# A nanobody against the Marinomonas head decoration protein

The nanobody covered a surface of the Marinomonas head decoration protein made of short strand segments and the loops beside them, with an exposed tyrosine among small and aliphatic side chains. All structures and effects described here were predicted by computation, and none was verified by experiment.

Target sequence: MSDNYGMASVEDVSENFIPFITGEKPQITDTVTIASGSNVAQRALLGRVTATGKYIPCVKTATDGSQIPRRIAIYATDATAADALCPVYCEVECNPSLLVLDDSWSSTNEVKELLADQGIYLRLPV

Starting nanobody: QVKLEESGGGLVQAGRSLRLSCAASEHLFSLPVIGWFRQAPGKERESVAVIFNDLDMRSYADSVKGRFTISRDNAKKTLYLQMNSLKPEDTAVYYCAAQESPETGKWSWGQGTQVTVSS

Modelled complex:
């Protein structure tokens, strides 16, 4: 098995990072509005608030629609004081160990099938 | 010496246009995200239009889509905001900003330029 950085196993460079993108599937990206009051980490799992159409971190116990995993933040986005624009993955194959989840989720296994329904596939690097 | 410097603000009648400019150092101009924010009286600062350089994407707040256009001149290291069909609710201080890292979300800000739209 080749190394897990998305590069051929013959690469001489050893780094302390692991790539988030793990397959050959082209990513589909878009921009969403992060609702005021949130601070979104890079690679955070996002849900959509039904009433507003705005996105916040996906919390398993939410009841406003945002409990449903939908998107992954590409960049960290600070919307603490006001709505902010955030680039997101709509479709992607990505490393579950780098996904940022709210503590309400026990593991990435809980969201794996829900994300697959959206076109987001959790896969270890090859 | 590293800074973002806005210009082009002023008083303008509703329905008219303005173009804002932001001169940026090469370092800030090349960061992953550069864009325009605004703060209206009594409101929080909000994003208006941004360029995600590493993703080759441009994005706009819903309130300005179809009226505002963000653009850049790489030779002059200048970011622009073309504001058409201005409305009184566009009255705000407009800020140029650059985001240092996709991981932190931390912004460097200009001093702002006032735009006032009269009815």
């Amino acid at each position: 098995m080749s190394d897990n950085y998305g590069m051929a196993s013959v690469e001489d460079v050893s780094e302390n990072f692991i790539p988030f993108i793990t397959g050959e599937k082209p990513q589909i990206t878009d921009t969403v509005t992060i609702a005021s009051g949130s601070n979104v980490a890079q690679r955070a799992l996002l849900g959509r608030v039904t009433a507003t159409g705005k996105y916040i971190p996906c919390v398993k116990t939410a009841t406003d629609g945002s409990q449903i995993p939908r998107r992954i933040a590409i960049y960290a986005t600070d919307a603490t004081a006001a709505d902010a624009l955030c680039p997101v993955y709509c479709e992607v194959e990505c490393n579950p160990s780098l996904l940022v989840l709210d503590d309400s989720w026990s593991s990435t296994n809980e969201v794996k099938e829900l994300l697959a329904d959206q076109g987001i596939y959790l896969r270890l690097p090859v | 010496q590293v800074k973002l410097e806005e210009s082009g603000g002023g008083l303008v009648q509703a329905g008219r246009s303005l173009r804002l400019s932001c001169a940026a150092s090469e370092h800030l101009f090349s960061l992953p995200v550069i864009g325009w924010f605004r703060q209206a009286p009594g409101k929080e600062r909000e994003s208006v239009a941004v360029i995600f350089n590493d993703l080759d994407m441009r994005s706009y707040a819903d309130s300005v889509k179809g009226r505002f256009t963000i653009s850049r001149d790489n030779a002059k290291k200048t970011l622009y905001l073309q504001m058409n069909s201005l409305k009184p609710e566009d009255t705000a201080v407009y800020y140029c900003a650059a985001q240092e890292s996709p991981e932190t979300g931390k912004w460097s800000w200009g001093q702002g330029t006032q735009v006032t739209v009269s009815s």

Residues are numbered sequentially along each chain, without an antibody numbering scheme. At the start, the binder's CDR1 rested on target Y75, and CDR2 lay across target D30, T31, I74, Y75, L85 and P87. CDR3 hydrogen-bonded to the backbone of target A76, while framework residues E44 and S47 met target A81 and L85. Each round applied one or two swaps to the template, meaning the best design up to that point.

## The CDR loops across the target face

Introduced into the starting binder, V50L+L55V was a large setback for predicted binding. Binder V50 had packed against target L85, and L55 against target I74, Y75 and P87. The variant could not be placed reliably on the target. Both swaps kept the hydrophobic character, so the trouble probably lay in shape: too much bulk at 50, too little reach at 55, or both.

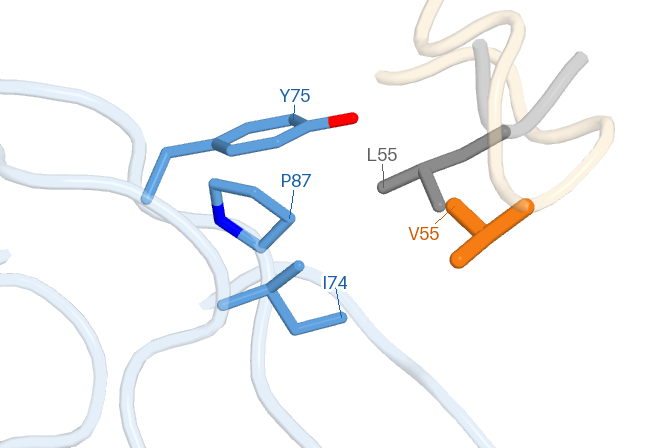
L55V beside target I74, Y75 and P87, with the old side chain in gray, the new one in orange and target residues in blue. Here and below, any dashes link polar atoms that lie close in one sampled model; a bond that most other predictions lack is treated as absent in the text.

In comparison to the template, the binder carrying S30N+G105T showed a predicted gain in affinity. Binder position 30 had no lasting target contact as either residue. G105 had only grazed target A76 and D78, whereas threonine packed against A76, T77 and D78, and binder F52 also picked up target T31. A small side chain filling space along this loop was a plausible cause, though the swaps were not tested separately. Both entered the template.

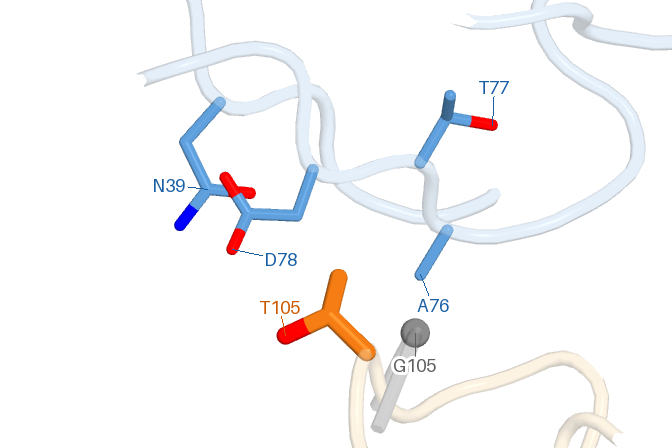
G105T with target N39, A76, T77 and D78.

The F52P+T105H variant, set against the template, was predicted to be a much weaker binder. Binder F52 had lain against target T31, Y75 and P87, and T105 against the A76–D78 stretch. No trustworthy complex emerged. Proline removed an aromatic ring and constrained the backbone, while histidine may have been too large for the space threonine filled.

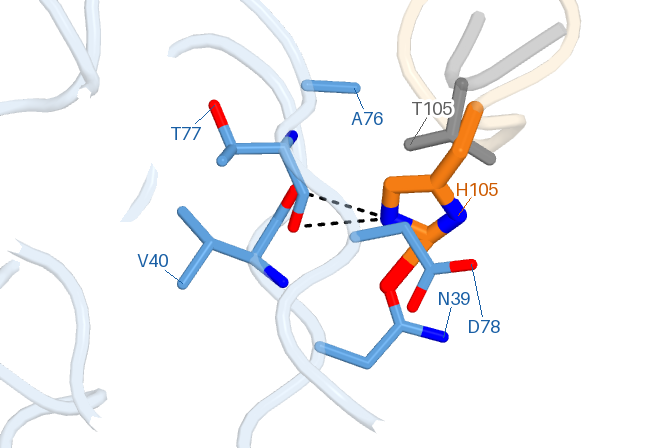
T105H with target N39, V40, A76, T77 and D78.

The binder with Q99V+P102F underperformed the template by a wide margin in the prediction. Binder Q99 had hydrogen-bonded to the backbone of target A76, and P102 had packed on target Y75 while forming a backbone-to-backbone bond with A76. The variant's position on the target was uncertain. A valine side chain cannot replace the glutamine's bond, and phenylalanine may have disturbed the loop, but their shares could not be separated.

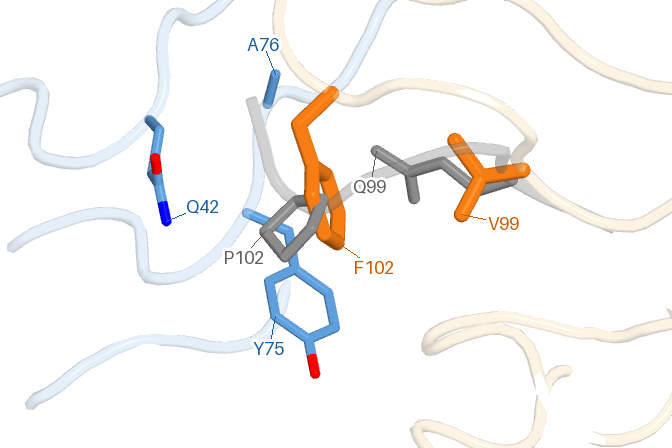
Q99V+P102F laid onto the earlier design's pose, with target Q42, Y75 and A76.

Predicted affinity for P32L+E103W was severely compromised. Binder P32 had packed against target Y75, while E103 only brushed target Q42 and A76. Again there was no dependable binding geometry. Losing the proline may have loosened CDR1, or the tryptophan may have crowded the edge of the interface.

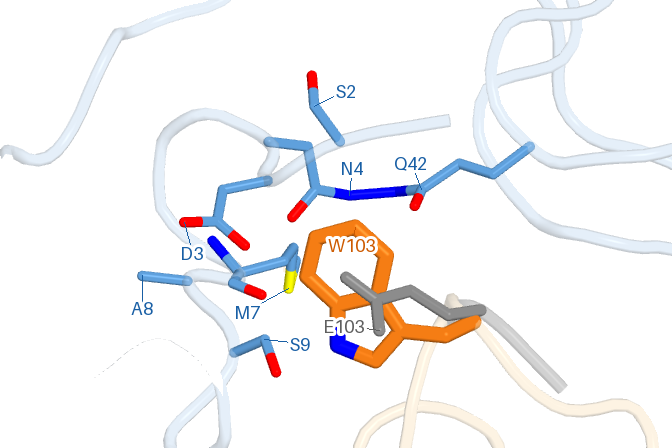
E103W with target S2, D3, N4, M7, A8, S9 and Q42.

## CDR2 and the target's strands

Introduced on its own, R58T was an improvement for predicted binding and was carried forward. Neither residue at binder position 58 held a steady contact with the target, so contacts did not explain the gain. Threonine favors strand conformations and might have steadied the neighboring M57 and S59, which did touch the target.

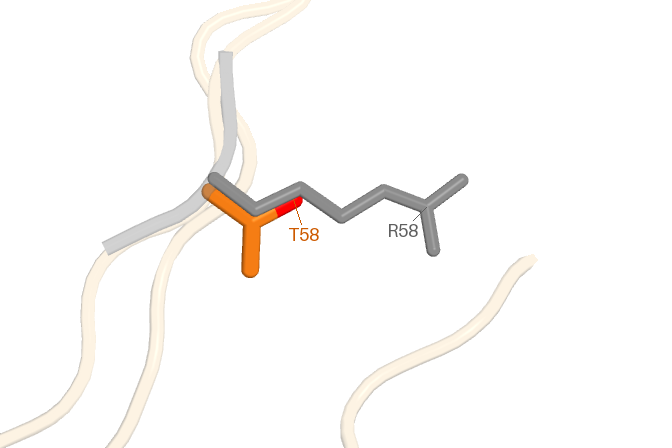
R58T, with no target residue close enough to be drawn.

Compared with the updated template, the binder carrying F52L showed a large loss of predicted affinity. Binder F52 had by now spanned target T31, Y75, L85, C86 and P87, and with leucine the complex could not be modelled with confidence. This single swap suggested that hydrophobicity alone was insufficient, and that the broad, flat ring was needed to bridge the strands and the tyrosine.

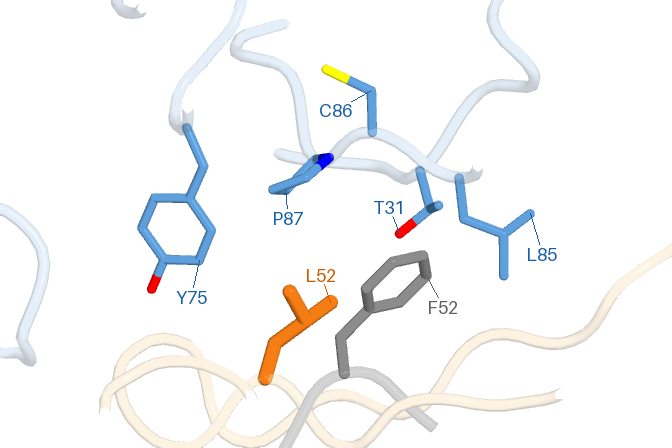
F52L with target T31, Y75, L85, C86 and P87.

The S59Q+T104S variant was modelled as a far weaker binder than the template. Binder S59 had hydrogen-bonded to target T31 and fitted against T31 and L85, whereas T104 barely reached target A76. The variant found no convincing placement. A long glutamine in the serine's close-fitting site was the likelier cause, although the swap at 104 could not be cleared.

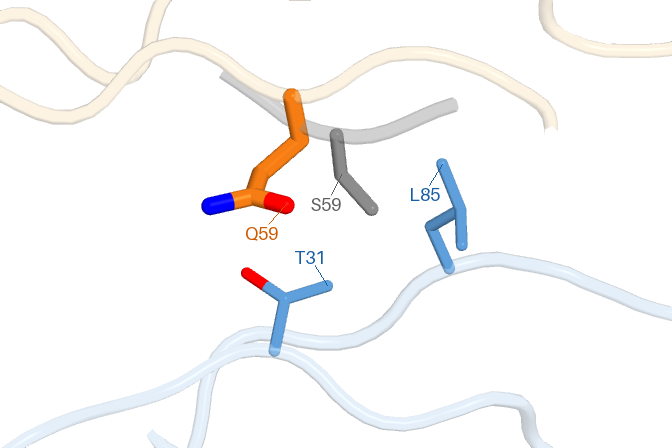
S59Q with target T31 and L85.

## Around target Y75 and A76

The binder with V33A+T104I was predicted to outbind the template, and both swaps were kept. Alanine at binder position 33 still packed against target Y75, and isoleucine at 104 touched target A76 as lightly as threonine had. The new feature was a hydrogen bond from the backbone of binder P32 to Y75. The smaller residue at 33 may have let CDR1 settle closer, though the gain belonged to the pair.

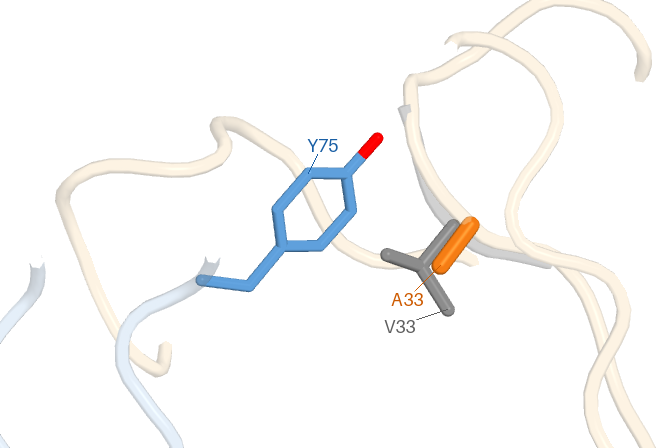
V33A with target Y75.

Computed affinity for L55R+E103D was sharply compromised. Binder L55 had packed against target I74, Y75 and P87. Arginine retained only I74 of these and formed a hydrogen bond to target Q27. At binder position 103, aspartate packed against target Q42 but lost the glutamate's faint touch on A76. The new contacts apparently did not make up for the hydrophobic cover lost from Y75 and P87.

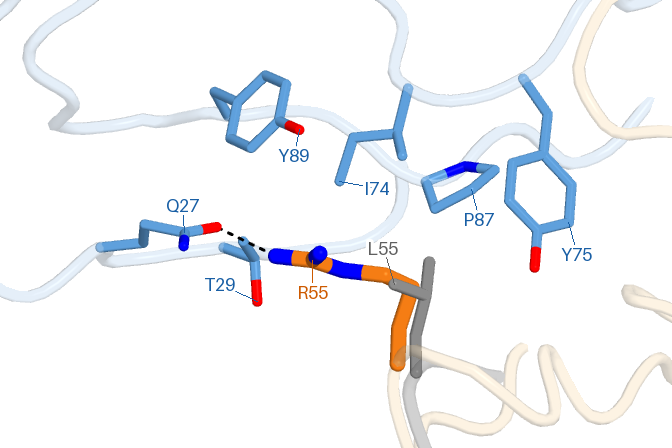
L55R with target Q27, T29, I74, Y75, P87 and Y89.

Introduced into the template, P102Y was a setback for predicted binding. Like proline, tyrosine at binder position 102 packed against target Y75 and kept the backbone bond to target A76, so the contacts left the loss unexplained. The large ring may have given up proline's rigidity without adding a useful interaction.

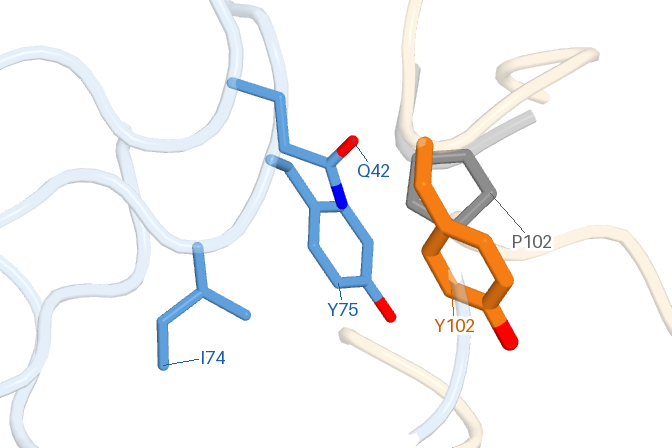
P102Y with target Q42, I74 and Y75.

Relative to the template, the binder carrying E100L+P102Q showed a gain in computed affinity, and both swaps were adopted. Binder position 100 had no stable target contact before or after. Q102 preserved the packing on target Y75 and the backbone bond to A76, and added a hydrogen bond to target Q42. The backbone of binder D54 also gained a bond to Y75. Proline was thus replaceable, and a flexible amide may have suited this polar edge better than an aromatic ring, although E100L could have contributed.

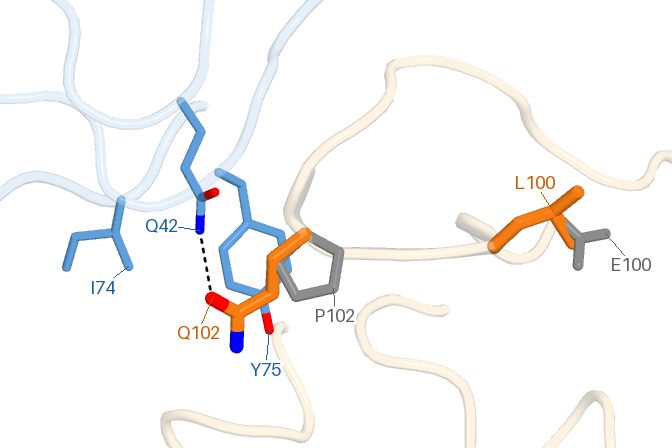
E100L+P102Q with target Q42, I74 and Y75.

The I104Y variant, set against the template, was predicted to be a roughly equivalent binder, and isoleucine stayed. Both side chains at binder position 104 merely skimmed target A76. The extra bulk probably lay outside the interface, where it made little difference.

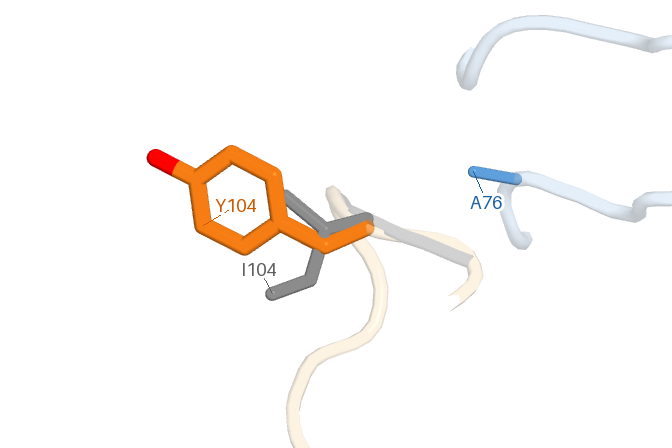
I104Y with target A76.

## The patch formed by target T31, L85 and P87

The binder with F52M+S59G was predicted to underperform the template. Methionine at binder position 52 kept target Y75, L85 and P87 but lost T31 and C86. Glycine at 59 gave up the serine's hydrogen bond to target T31 and barely met T31 or L85. Binder M57 gained packing against target P87, which did not appear to offset the weaker hold on T31 from both swaps.

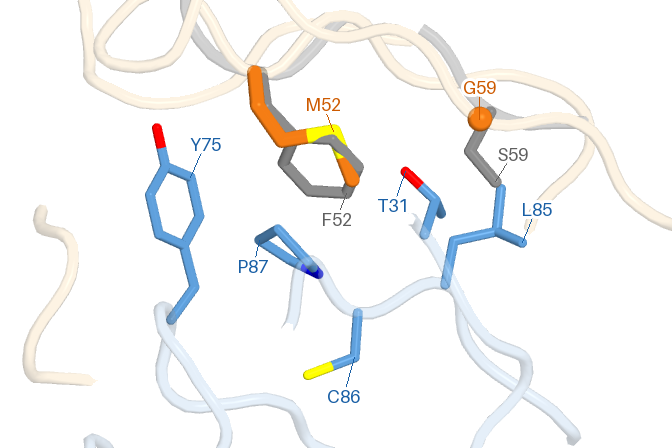
F52M+S59G with target T31, Y75, L85, C86 and P87.

Predicted affinity for F52L, retried in the current template, was heavily compromised. This time a complex was modelled, in which leucine reached target Y75 and P87 but not T31, L85 or C86. Binder V50 also lost its packing on L85, D54 its backbone bond to Y75, and S59 its bond to T31. The phenylalanine ring therefore seemed to position much of CDR2, besides making its own contacts.

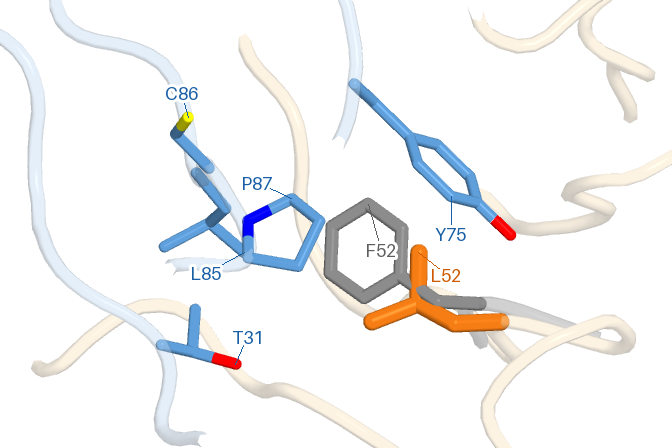
F52L with target T31, Y75, L85, C86 and P87.

Introduced together, P32H+F52L was a major setback for predicted binding. Binder P32 had packed on target Y75 and bonded to it through the backbone, while F52 had linked Y75 to the strands. No reliable arrangement was found for the variant. Since F52L alone had already been so costly, the result said little about histidine at 32.

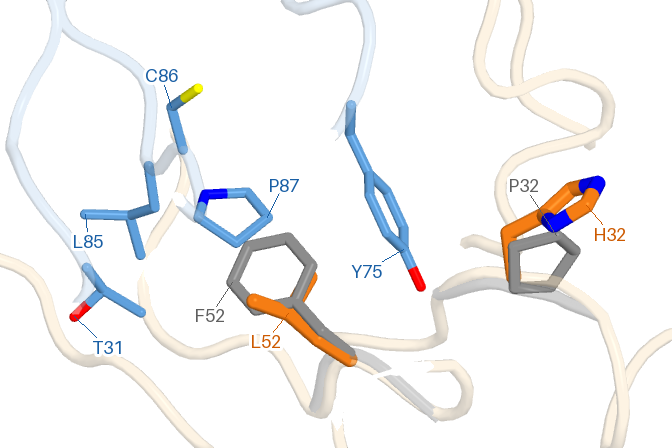
P32H+F52L laid onto the earlier design's pose, with target T31, Y75, L85, C86 and P87.

## The complete interface

The best design overall carried S30N+V33A+R58T+E100L+P102Q+T104I+G105T. Its predicted binding was far better than that of the starting nanobody, and its interface was modelled with confidence.

Final nanobody: QVKLEESGGGLVQAGRSLRLSCAASEHLFNLPAIGWFRQAPGKERESVAVIFNDLDMTSYADSVKGRFTISRDNAKKTLYLQMNSLKPEDTAVYYCAAQLSQEITKWSWGQGTQVTVSS

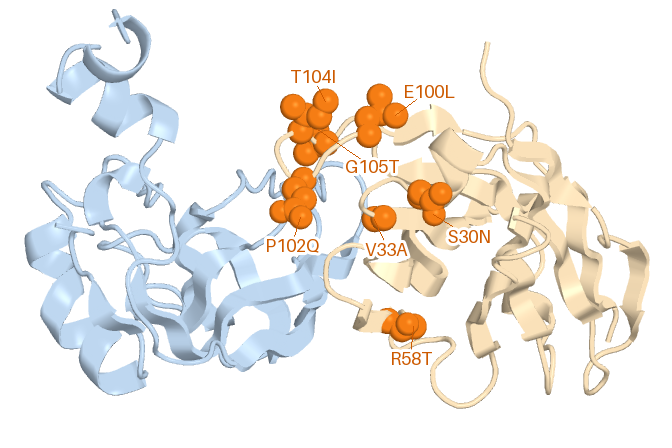
The whole final complex, with the target in pale blue, the binder in pale orange and side chains that differ from the start as orange spheres.

## What the predictions favored

The predictions favored a binder that surrounded target Y75 and covered the neighboring T31, L85 and P87. The best-supported requirement was phenylalanine at binder position 52, since every variant with leucine, methionine or proline there fared worse. Paired swaps gave less direct support for V50 and L55 as closely fitting hydrophobes, S59 as a small hydrogen-bonding partner for target T31, and P32 and a small A33 against Y75.

Along the target's A76–D78 loop, the favored binder had Q99 bonding to the backbone, Q102 also reaching target Q42, and a compact T105. Threonine was preferred to arginine at binder position 58 despite making no steady contact, and position 104 tolerated either isoleucine or tyrosine. The predictions argued against an aromatic ring at 102 and, less directly, against a charged side chain at 55 or added bulk at 32, 50, 59, 103 and 105.